# A minibinder for the Trichophyton protein phosphatase 2A regulatory B subunit

The target was the regulatory B subunit of protein phosphatase 2A from Trichophyton, possibly just one domain of it.

Target sequence: MHKVKSLSMYHPQLAYCIVQFLEKDAALTEEVVLGLLRYWPKVNSTKEVMYLNEVEDIFEVMEPAEFVKVQEPLFHQLAKSVASPHFQVAERALYFWNNEYFCNLVGDNVEVILPIMFAPLYENSQGHWNRYVGCDTILI

Starting binder: MLKKIEKFLKVILKGIARNFSKFGKRNGGSGKRLVKYLDELVDKSERKFEKLSREVERRRGRRSRRERRRERLYLLYLSLALKLIRIMIRAFR

The predicted pose of the binder on its target:
Amino acid sequence: MHKVKSLSMYHPQLAYCIVQFLEKDAALTEEVVLGLLRYWPKVNSTKEVMYLNEVEDIFEVMEPAEFVKVQEPLFHQLAKSVASPHFQVAERALYFWNNEYFCNLVGDNVEVILPIMFAPLYENSQGHWNRYVGCDTILI
Amino acid sequence: MLKKIEKFLKVILKGIARNFSKFGKRNGGSGKRLVKYLDELVDKSERKFEKLSREVERRRGRRSRRERRRERLYLLYLSLALKLIRIMIRAFR
């Protein structure tokens, strides 16, 4: 039952049910989150956006104690998504920061999360401009 | 315009990096100096961010779709950096 990756991507009702279960039984949170990270799409940007949507829904119901358990692997993945060469993925990941509850969870754990998020921001700013040159050649 | 935004982002990220090692020190002068620095950085940076955002919008018709997307993305990065500073200020108070 914990291989929810493939089911949640094709069945929005199942994704909703998973969030409802986590709201009722917070102890499942770590297993669900680590499962999403294990099966995280590596090449399919449309699928990665769907995973980011599910993660935000999980954040909305996540108990702070469960957040602490998963914050490192989860934010390492979010940092990769922020730095994604795919505009849609990077933009979706950046919009998490408009979610107030998400920002409150980060604020309570900033000493762990800030270093993780800082690396891709600093690297992008330091002139690895060529990552975005590739995006310039991608026609839409 | 994109180089302006990128240069500004670099300044902000350097400021965060320079002062992050002081983050856990919340007693007395070290914590208060960090909060004061971050408050000043946020004030200056928000005003400049607003000016850049208005300039990007004003020049919208003079840019290609690709140029507008890249400027939007860099403004989102800048917005994230500013939010990280606000989060740091909250954590020290």
């Amino acid at each position: 039952m914990h291989k929810v990756k493939s089911l949640s991507m094709y069945h929005p009702q199942l994704a909703y049910c998973i969030v409802q279960f986590l709201e009722k039984d917070a102890a499942l949170t770590e297993e669900v989150v680590l499962g999403l990270l294990r099966y995280w799409p590596k090449v399919n940007s449309t699928k990665e956006v769907m995973y980011l949507n599910e993660v935000e829904d999980i954040f909305e119901v996540m108990e702070p104690a469960e957040f602490v358990k998963v914050q490192e692997p989860l934010f390492h993945q979010l940092a990769k998504s922020v730095a994604s060469p795919h505009f849609q993925v990077a933009e979706r990941a950046l919009y998490f920061w408009n979610n107030e509850y998400f920002c409150n969870l980060v604020g309570d754990n900033v000493e762990v999360i800030l270093p993780i998020m800082f690396a891709p921001l600093y690297e992008n700013s330091q002139g690895h401009w060529n990552r975005y040159v590739g995006c310039d050649t991608i026609l839409i | 315009m994109l180089k302006k935004i990128e240069k500004f982002l670099k300044v902000i990220l350097k400021g965060i990096a320079r002062n992050f090692s002081k983050f856990g020190k919340r007693n007395g002068g070290s914590g208060k100096r960090l909060v004061k620095y971050l408050d000043e950085l946020v004030d200056k940076s928000e005003r400049k961010f607003e000016k850049l955002s208005r300039e990007v919008e004003r020049r919208r018709g003079r840019r290609s779709r690709r140029e507008r997307r890249r400027e939007r993305l860099y403004l989102l990065y800048l917005s994230l950096a500013l939010k990280l500073i606000r989060i740091m200020i909250r954590a020290f108070r």

All structures and binding outcomes described here were computed rather than measured.

## The edges near the target's Phe87 and Ser125

The first candidate was Arg66→Lys/Arg72→His, both in the binder's helix 3. The predicted outcome was a gain of affinity. Position 66 had no lasting contact with the target either way. Arg72 had rested on the target's Phe87 and formed a salt bridge with its Glu91, while His72 stayed on Phe87 and hydrogen-bonded to both Glu91 and Tyr95. A compact ring with two polar nitrogens may suit that spot better than a long, flexible arginine, though neither swap was tried alone. This design became the incumbent, the best so far and the base for further swaps.

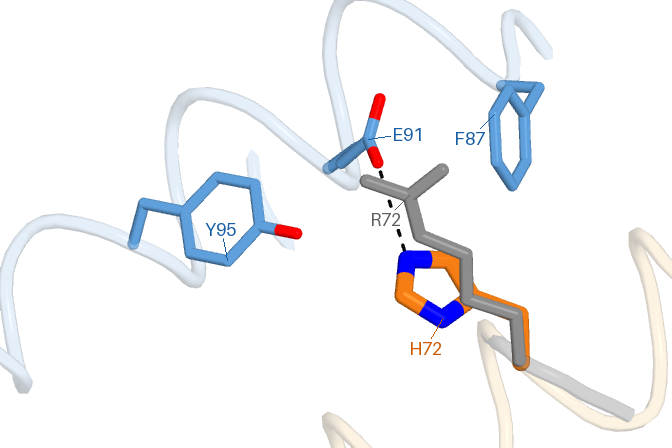
Arg72→His beside the target's Phe87, Glu91 and Tyr95, with the old side chain gray, the new one orange and target residues blue. These views use one predicted model apiece and draw its polar contacts as dashes; the text goes by what most predictions agree on, which may be fewer bonds.

With Lys10→Ala in helix 1, binding was likely to be comparable. The lysine had lain against the target's Ser125, whereas alanine touched its Trp129, and the binder's Tyr74 and Tyr77 picked up contacts with the target's Asn124. The long, charged side chain seemed dispensable, but the incumbent stayed.

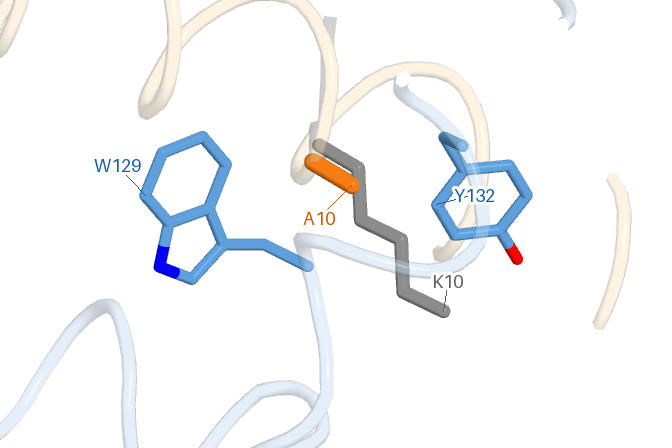
Lys10→Ala near the target's Trp129 and Tyr132, with the old binder laid onto the new pose.

## Around the target's Leu94, Trp97 and Phe118

Engineered into the incumbent, Ala17→Asn/Phe23→Leu/Leu84→Arg was predicted to loosen binding severely. In helix 1, Ala17 had touched the target's Phe118, and Phe23 its Val110 and Glu111. In helix 3, Leu84 had sat against the target's Trp97 and Leu114. No reliable pose emerged for the variant, so its contacts could not be read. A charge on that greasy surface was a plausible culprit, but the blame could not be pinned on one swap.

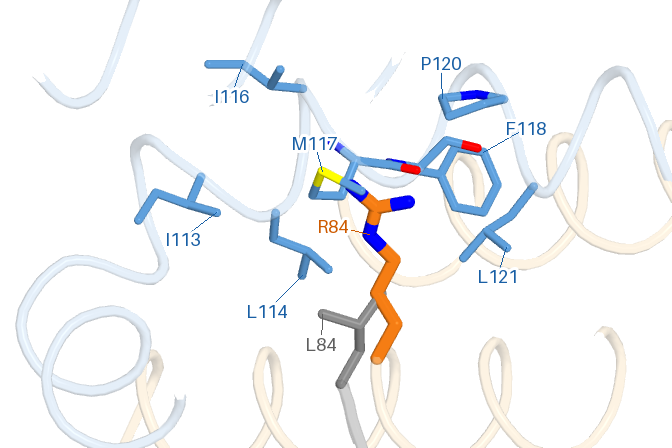
Leu84→Arg near the target's Leu114, Met117, Phe118 and Leu121, with the variant laid onto the earlier design's pose.

Next came Leu80→Glu in helix 3, and its computed consequence for complex formation was a large loss. Leucine had nestled among the target's Leu94, Trp97 and Leu121. Glutamate kept the first two and hydrogen-bonded to Trp97, but lost Leu121. The binder's Lys83 also gained a hydrogen bond to the target's Asn98. Those bonds probably could not repay the cost of stripping water from a carboxylate in a hydrophobic pocket.

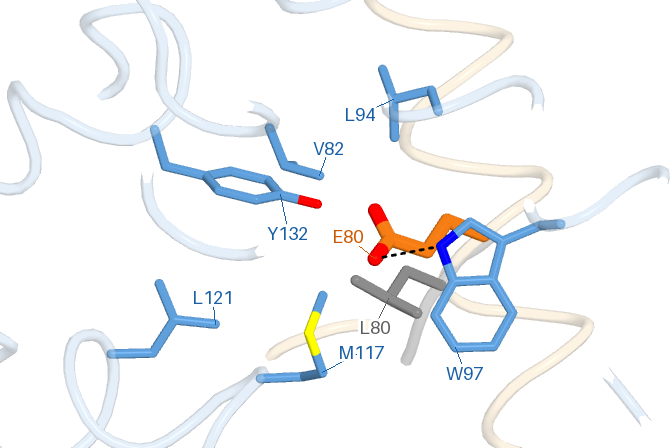
Leu80→Glu among the target's Leu94, Trp97, Met117 and Leu121.

For Leu73→Ile, also in helix 3, predicted binding improved relative to the incumbent. Leucine had reached only the target's Phe87, while isoleucine added its Ala90, Glu91 and Leu94. Branching closer to the backbone apparently fitted the target helix more snugly. Elsewhere, the binder's His72 settled against the target's Glu91, and its Tyr74 and Tyr77 engaged the target's Asn124, although the binder's Ile87 slipped off Trp97. This candidate became the incumbent.

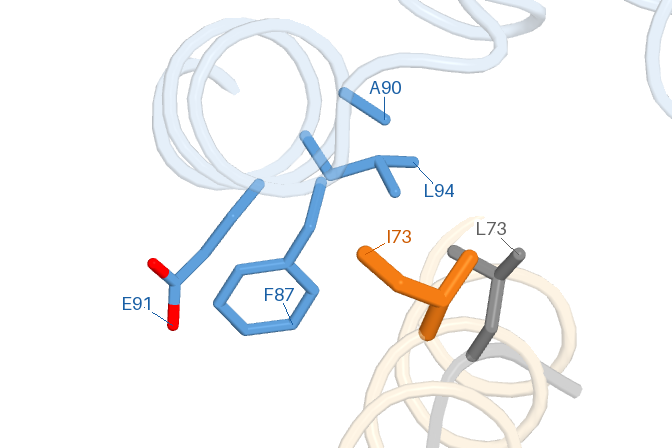
Leu73→Ile beside the target's Phe87, Ala90, Glu91 and Leu94.

Lys10→Arg/Leu80→Asp was expected to come out far behind the incumbent. Lys10, which by then lay against the target's Ser125, Gln126 and Trp129, gave way to an arginine with no stable contact. Asp80 kept the target's Leu94 and Trp97 but lost Leu121, just as glutamate had. The pose shifted too, with the binder's Leu9 leaving the target's Ser125 and its Ala17 leaving Phe118. Given the glutamate result, the buried acid was the likelier cause.

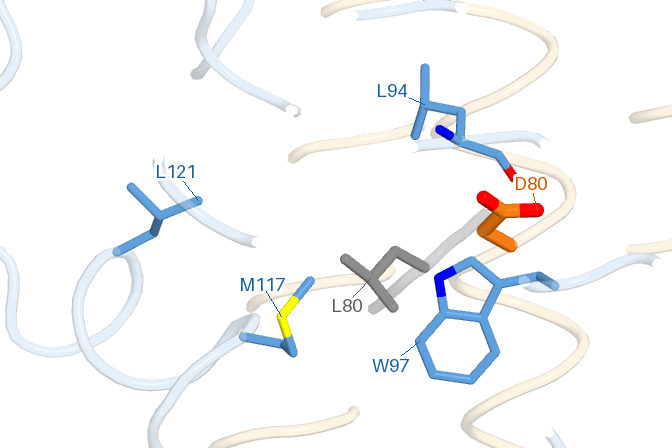
Leu80→Asp among the target's Leu94, Trp97, Met117 and Leu121.

Leu84→Glu followed, and the predicted outcome was a large loss of affinity. The leucine's contacts with the target's Trp97 and Leu114 gave way to a complex that could not be modelled with confidence. Together with the earlier candidate carrying arginine here, this suggested that the patch wanted a nonpolar partner and disliked either charge.

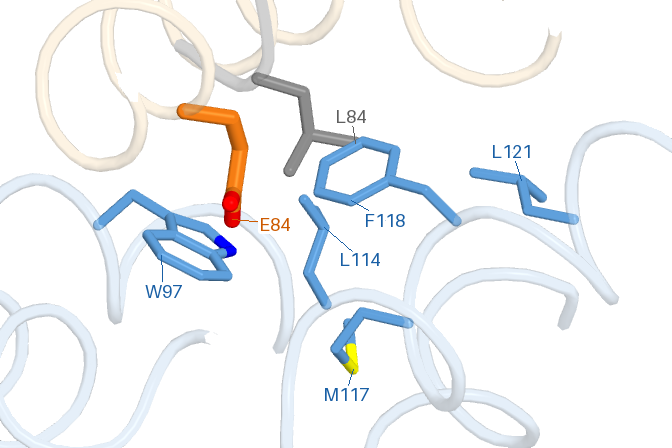
Leu84→Glu near the target's Trp97, Leu114, Met117 and Phe118.

## Helix 3 by the target's Val82, and the binder's outer positions

With Lys10→Ala/Leu76→Met/Tyr77→Arg, binding was likely to be poorer. Ala10 only grazed the target, and Met76 kept leucine's contacts with the target's Glu91, Leu94 and Tyr95. Tyr77 had packed against the target's Val82, Leu94, Leu121 and Asn124, hydrogen-bonding to both Asn124 and the Val82 backbone. Arginine bonded to the backbone of the target's Val82, Ala83 and Ser84 but let go of Asn124, and the binder's His72 lost its bond to Tyr95. Alanine at position 10 had been harmless before, so suspicion fell mainly on Arg77, without clearing Met76.

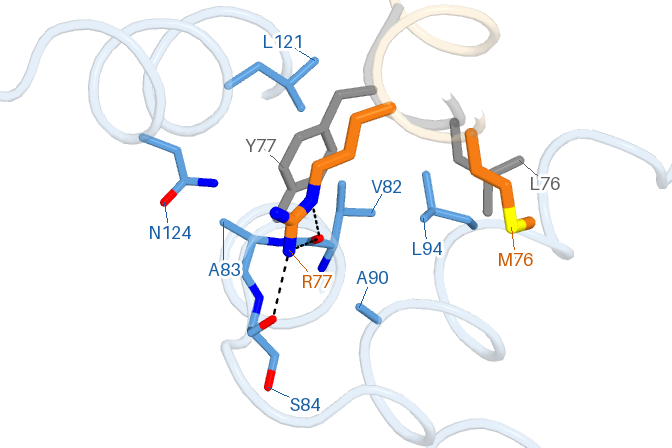
Tyr77→Arg and Leu76→Met, with the target's Val82, Ala83, Ser84, Leu94 and Asn124.

Built into the incumbent, Gly15→Val/Arg18→Ile/Arg69→Glu tightened predicted binding. Positions 15 and 18 in helix 1 made no persistent target contact before or after, and Glu69 in helix 3 leaned on the target's Phe87 as arginine had. The only addition was the binder's Phe20 touching the target's Glu111, so the contacts explained little. Replacing a flexible glycine or trimming the binder's abundant positive charge might have steadied its fold. All three swaps were carried forward in the new incumbent.

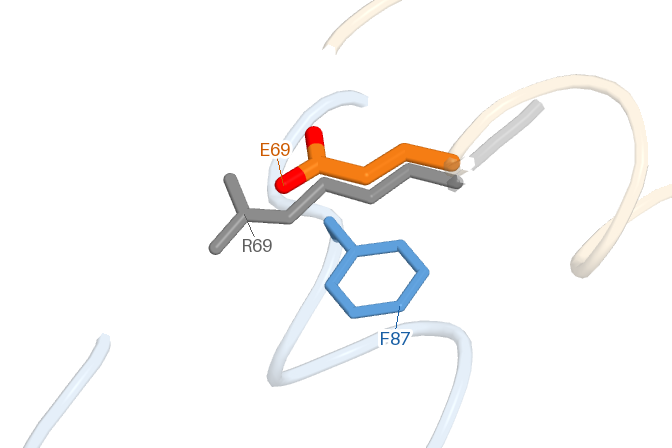
Arg69→Glu beside the target's Phe87.

Then came Tyr77→Leu, whose modelled effect on complex formation was a large loss. Leucine still touched the target's Leu94, Leu121 and Asn124, but it did not reach Val82 and made neither of tyrosine's hydrogen bonds. The binder's Tyr74 also stopped packing against Asn124. Hydrophobicity alone seemed insufficient here.

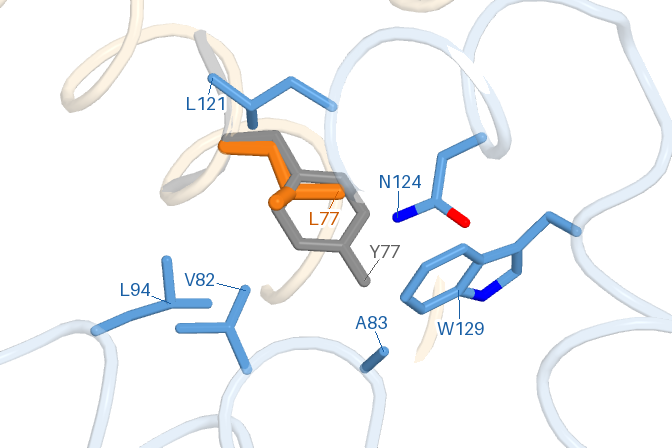
Tyr77→Leu among the target's Val82, Leu94, Leu121 and Asn124.

For Lys14→Glu/Tyr77→Arg, predicted binding deteriorated sharply against the incumbent. Lys14 in helix 1 had no regular partner, and glutamate merely brushed the target's Ser125, His128, Trp129 and Asn130. Arg77 held the target's Val82 backbone and touched Leu94, but lost Leu121 and Asn124. The binder's Leu9 and Ala17 also lost their contacts. Arginine again looked a poor stand-in for tyrosine, although Glu14 could have contributed.

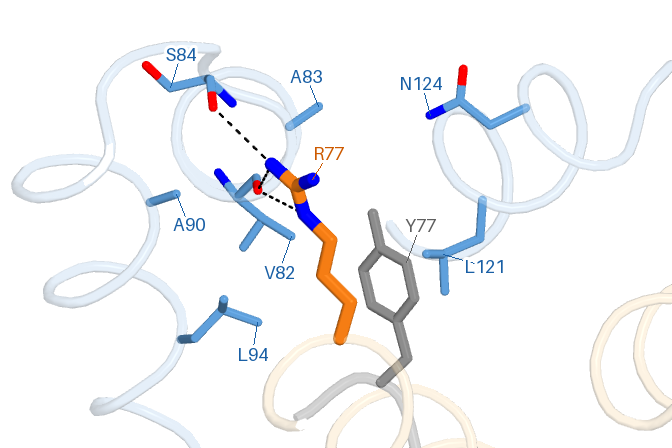
Tyr77→Arg near the target's Val82, Leu94, Leu121 and Asn124.

Leu41→Phe was expected to come out level with the incumbent. This position lay in helix 2, and neither side chain engaged the target. The larger ring was apparently tolerated but offered nothing, and it was not kept.

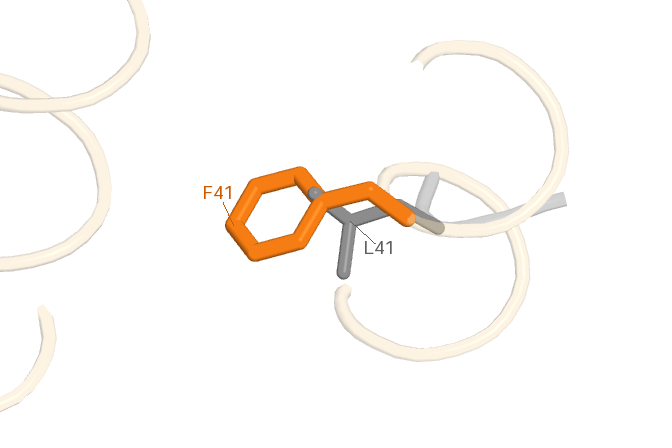
Leu41→Phe, with no target residue close enough to be drawn.

For Ala17→Arg in helix 1, the predicted outcome was essentially no change in affinity. Both residues touched the target's Phe118. The position probably sat at the rim of the hydrophobic patch, where arginine could lay its carbon chain on the ring and leave its charge in water. Alanine stayed.

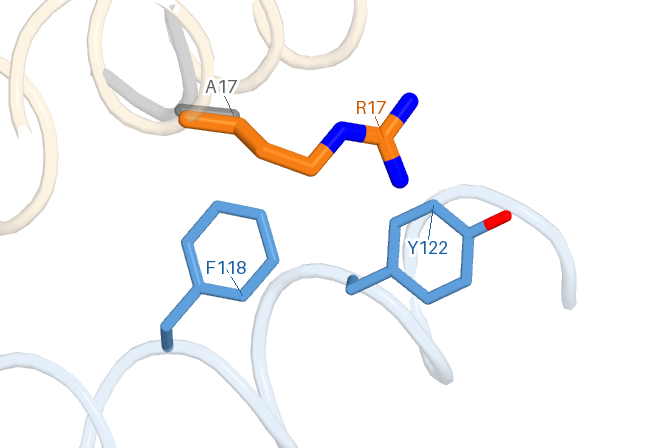
Ala17→Arg beside the target's Phe118 and Tyr122.

## The target's Asn104 and its Asn124–Ser125 stretch

With Tyr77→Phe/Arg90→Glu, binding was likely to be much poorer. Phenylalanine kept all of tyrosine's packing partners but, lacking the hydroxyl, lost the hydrogen bonds to the target's Val82 backbone and Asn124. Near the end of helix 3, Arg90 had hydrogen-bonded to the target's Asn104 and Cys103 backbone, whereas glutamate held no steady contact. Two polar anchors vanished together, so their shares of the loss could not be separated.

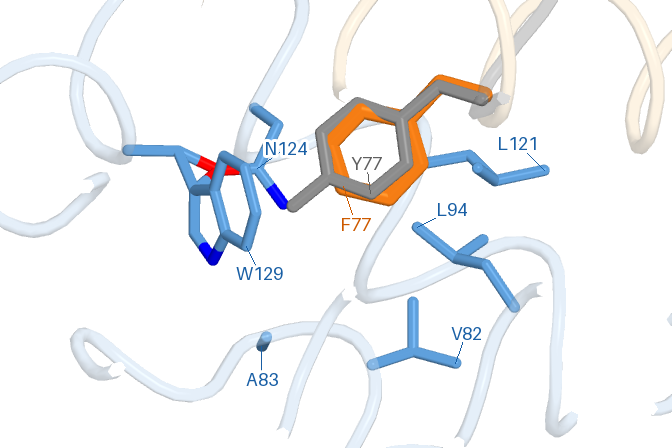
Tyr77→Phe among the target's Val82, Leu94, Leu121 and Asn124.

Introduced into the incumbent, Tyr77→Glu was predicted to weaken binding greatly. Glutamate touched the target's Leu94 and Leu121 and hydrogen-bonded to its Asn124, but lost Val82 entirely. The binder's His72 and Tyr74 also lost their bonds to the target's Tyr95 and Asn124 backbone, respectively. Of the residues tried here, only tyrosine bonded to both Val82 and Asn124 while laying a ring against the leucines, which probably explained its advantage.

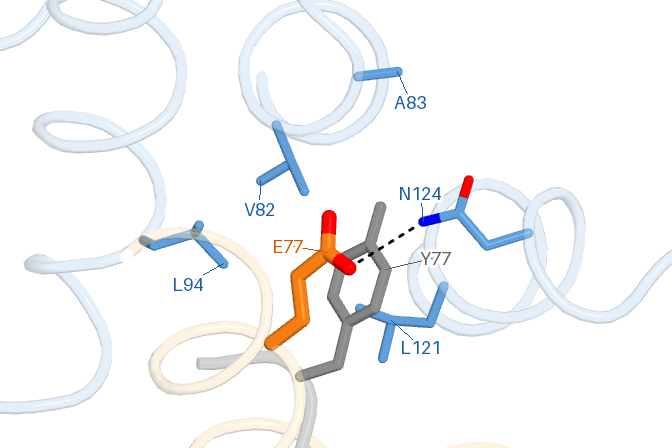
Tyr77→Glu near the target's Val82, Leu94, Leu121 and Asn124.

Glu6→Leu/Lys10→Pro, both in helix 1, had a large loss as its computed consequence for binding. Glu6 had only skimmed the target's Asn124 and Ser125, and leucine made no lasting contact. Pro10 still touched Ser125, as lysine had. These small differences hardly accounted for the result. Proline lacks the backbone NH that a helix needs, so a disturbed helix 1 was the likelier explanation, though it was not tested alone.

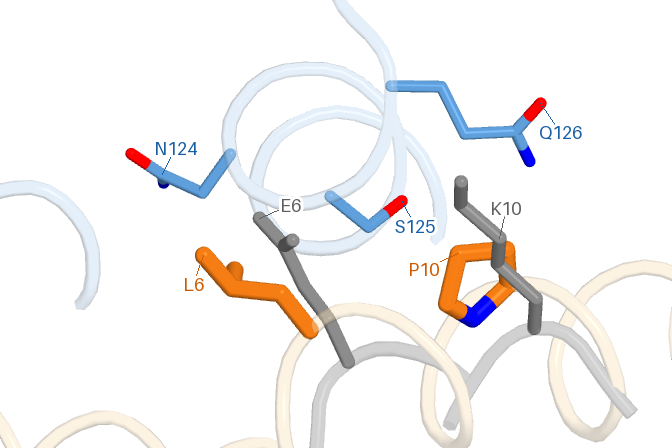
Lys10→Pro and Glu6→Leu near the target's Asn124, Ser125 and Gln126.

For Glu6→Gln/Glu69→Gln, predicted binding remained about the same as the incumbent's. Gln6 gave up glutamate's faint contacts, and Gln69 still leaned on the target's Phe87. Neither negative charge appeared necessary, and the incumbent stood.

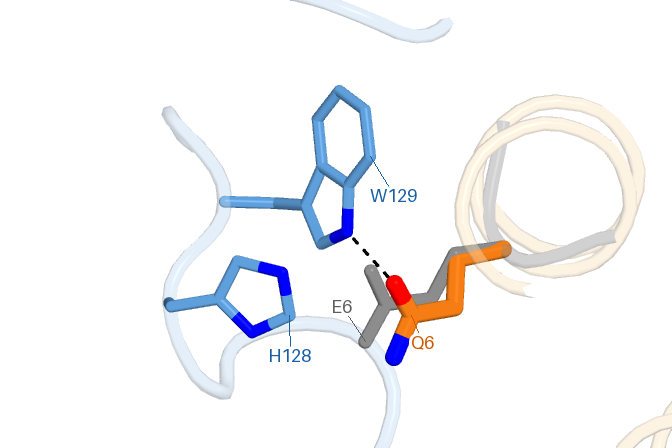
Glu6→Gln near the target's His128 and Trp129, with the old binder laid onto the new pose.

## What the target wants from a binder

The best design overall carried Gly15→Val/Arg18→Ile/Arg66→Lys/Arg69→Glu/Arg72→His/Leu73→Ile. It was predicted to bind far better than the starting binder, with a confidently modelled interface.

Final binder: MLKKIEKFLKVILKVIAINFSKFGKRNGGSGKRLVKYLDELVDKSERKFEKLSREVERRRGRRSRKEREREHIYLLYLSLALKLIRIMIRAFR

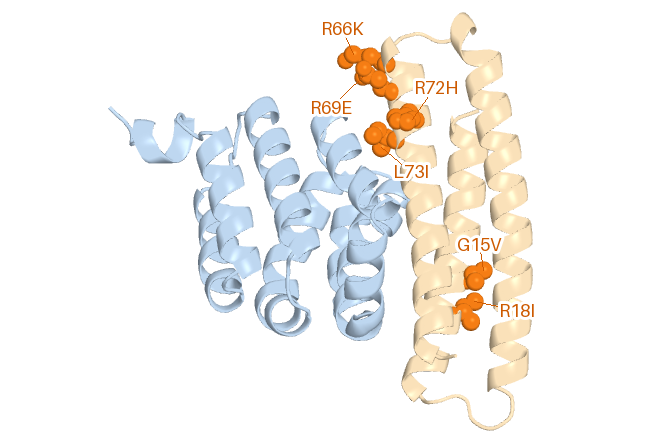
The whole final complex, with the target pale blue, the binder pale orange and side chains that differ from the start shown as orange spheres.

The predictions favored an interface carried by helix 3. They preferred tyrosine at binder position 77, spanning the target's Val82 and Asn124, and nonpolar side chains such as leucine at 80 and 84, against the target's Trp97 and its neighbors. Isoleucine beat leucine at 73. His72, bonding to the target's Glu91 and Tyr95, arrived in a favorable pair of swaps, and Arg90 looked worth keeping for the target's Cys103 and Asn104, though neither was isolated.

On helix 1, the binder's Leu13, Ile16 and Phe20 covered the target's hydrophobic surface around Leu114 and Phe118, but were never varied. Binder positions 6, 10, 17, 41 and 69 each tolerated some change. The predictions argued against charges at 80 or 84, against every replacement tried for Tyr77 and, less directly, against proline within helix 1.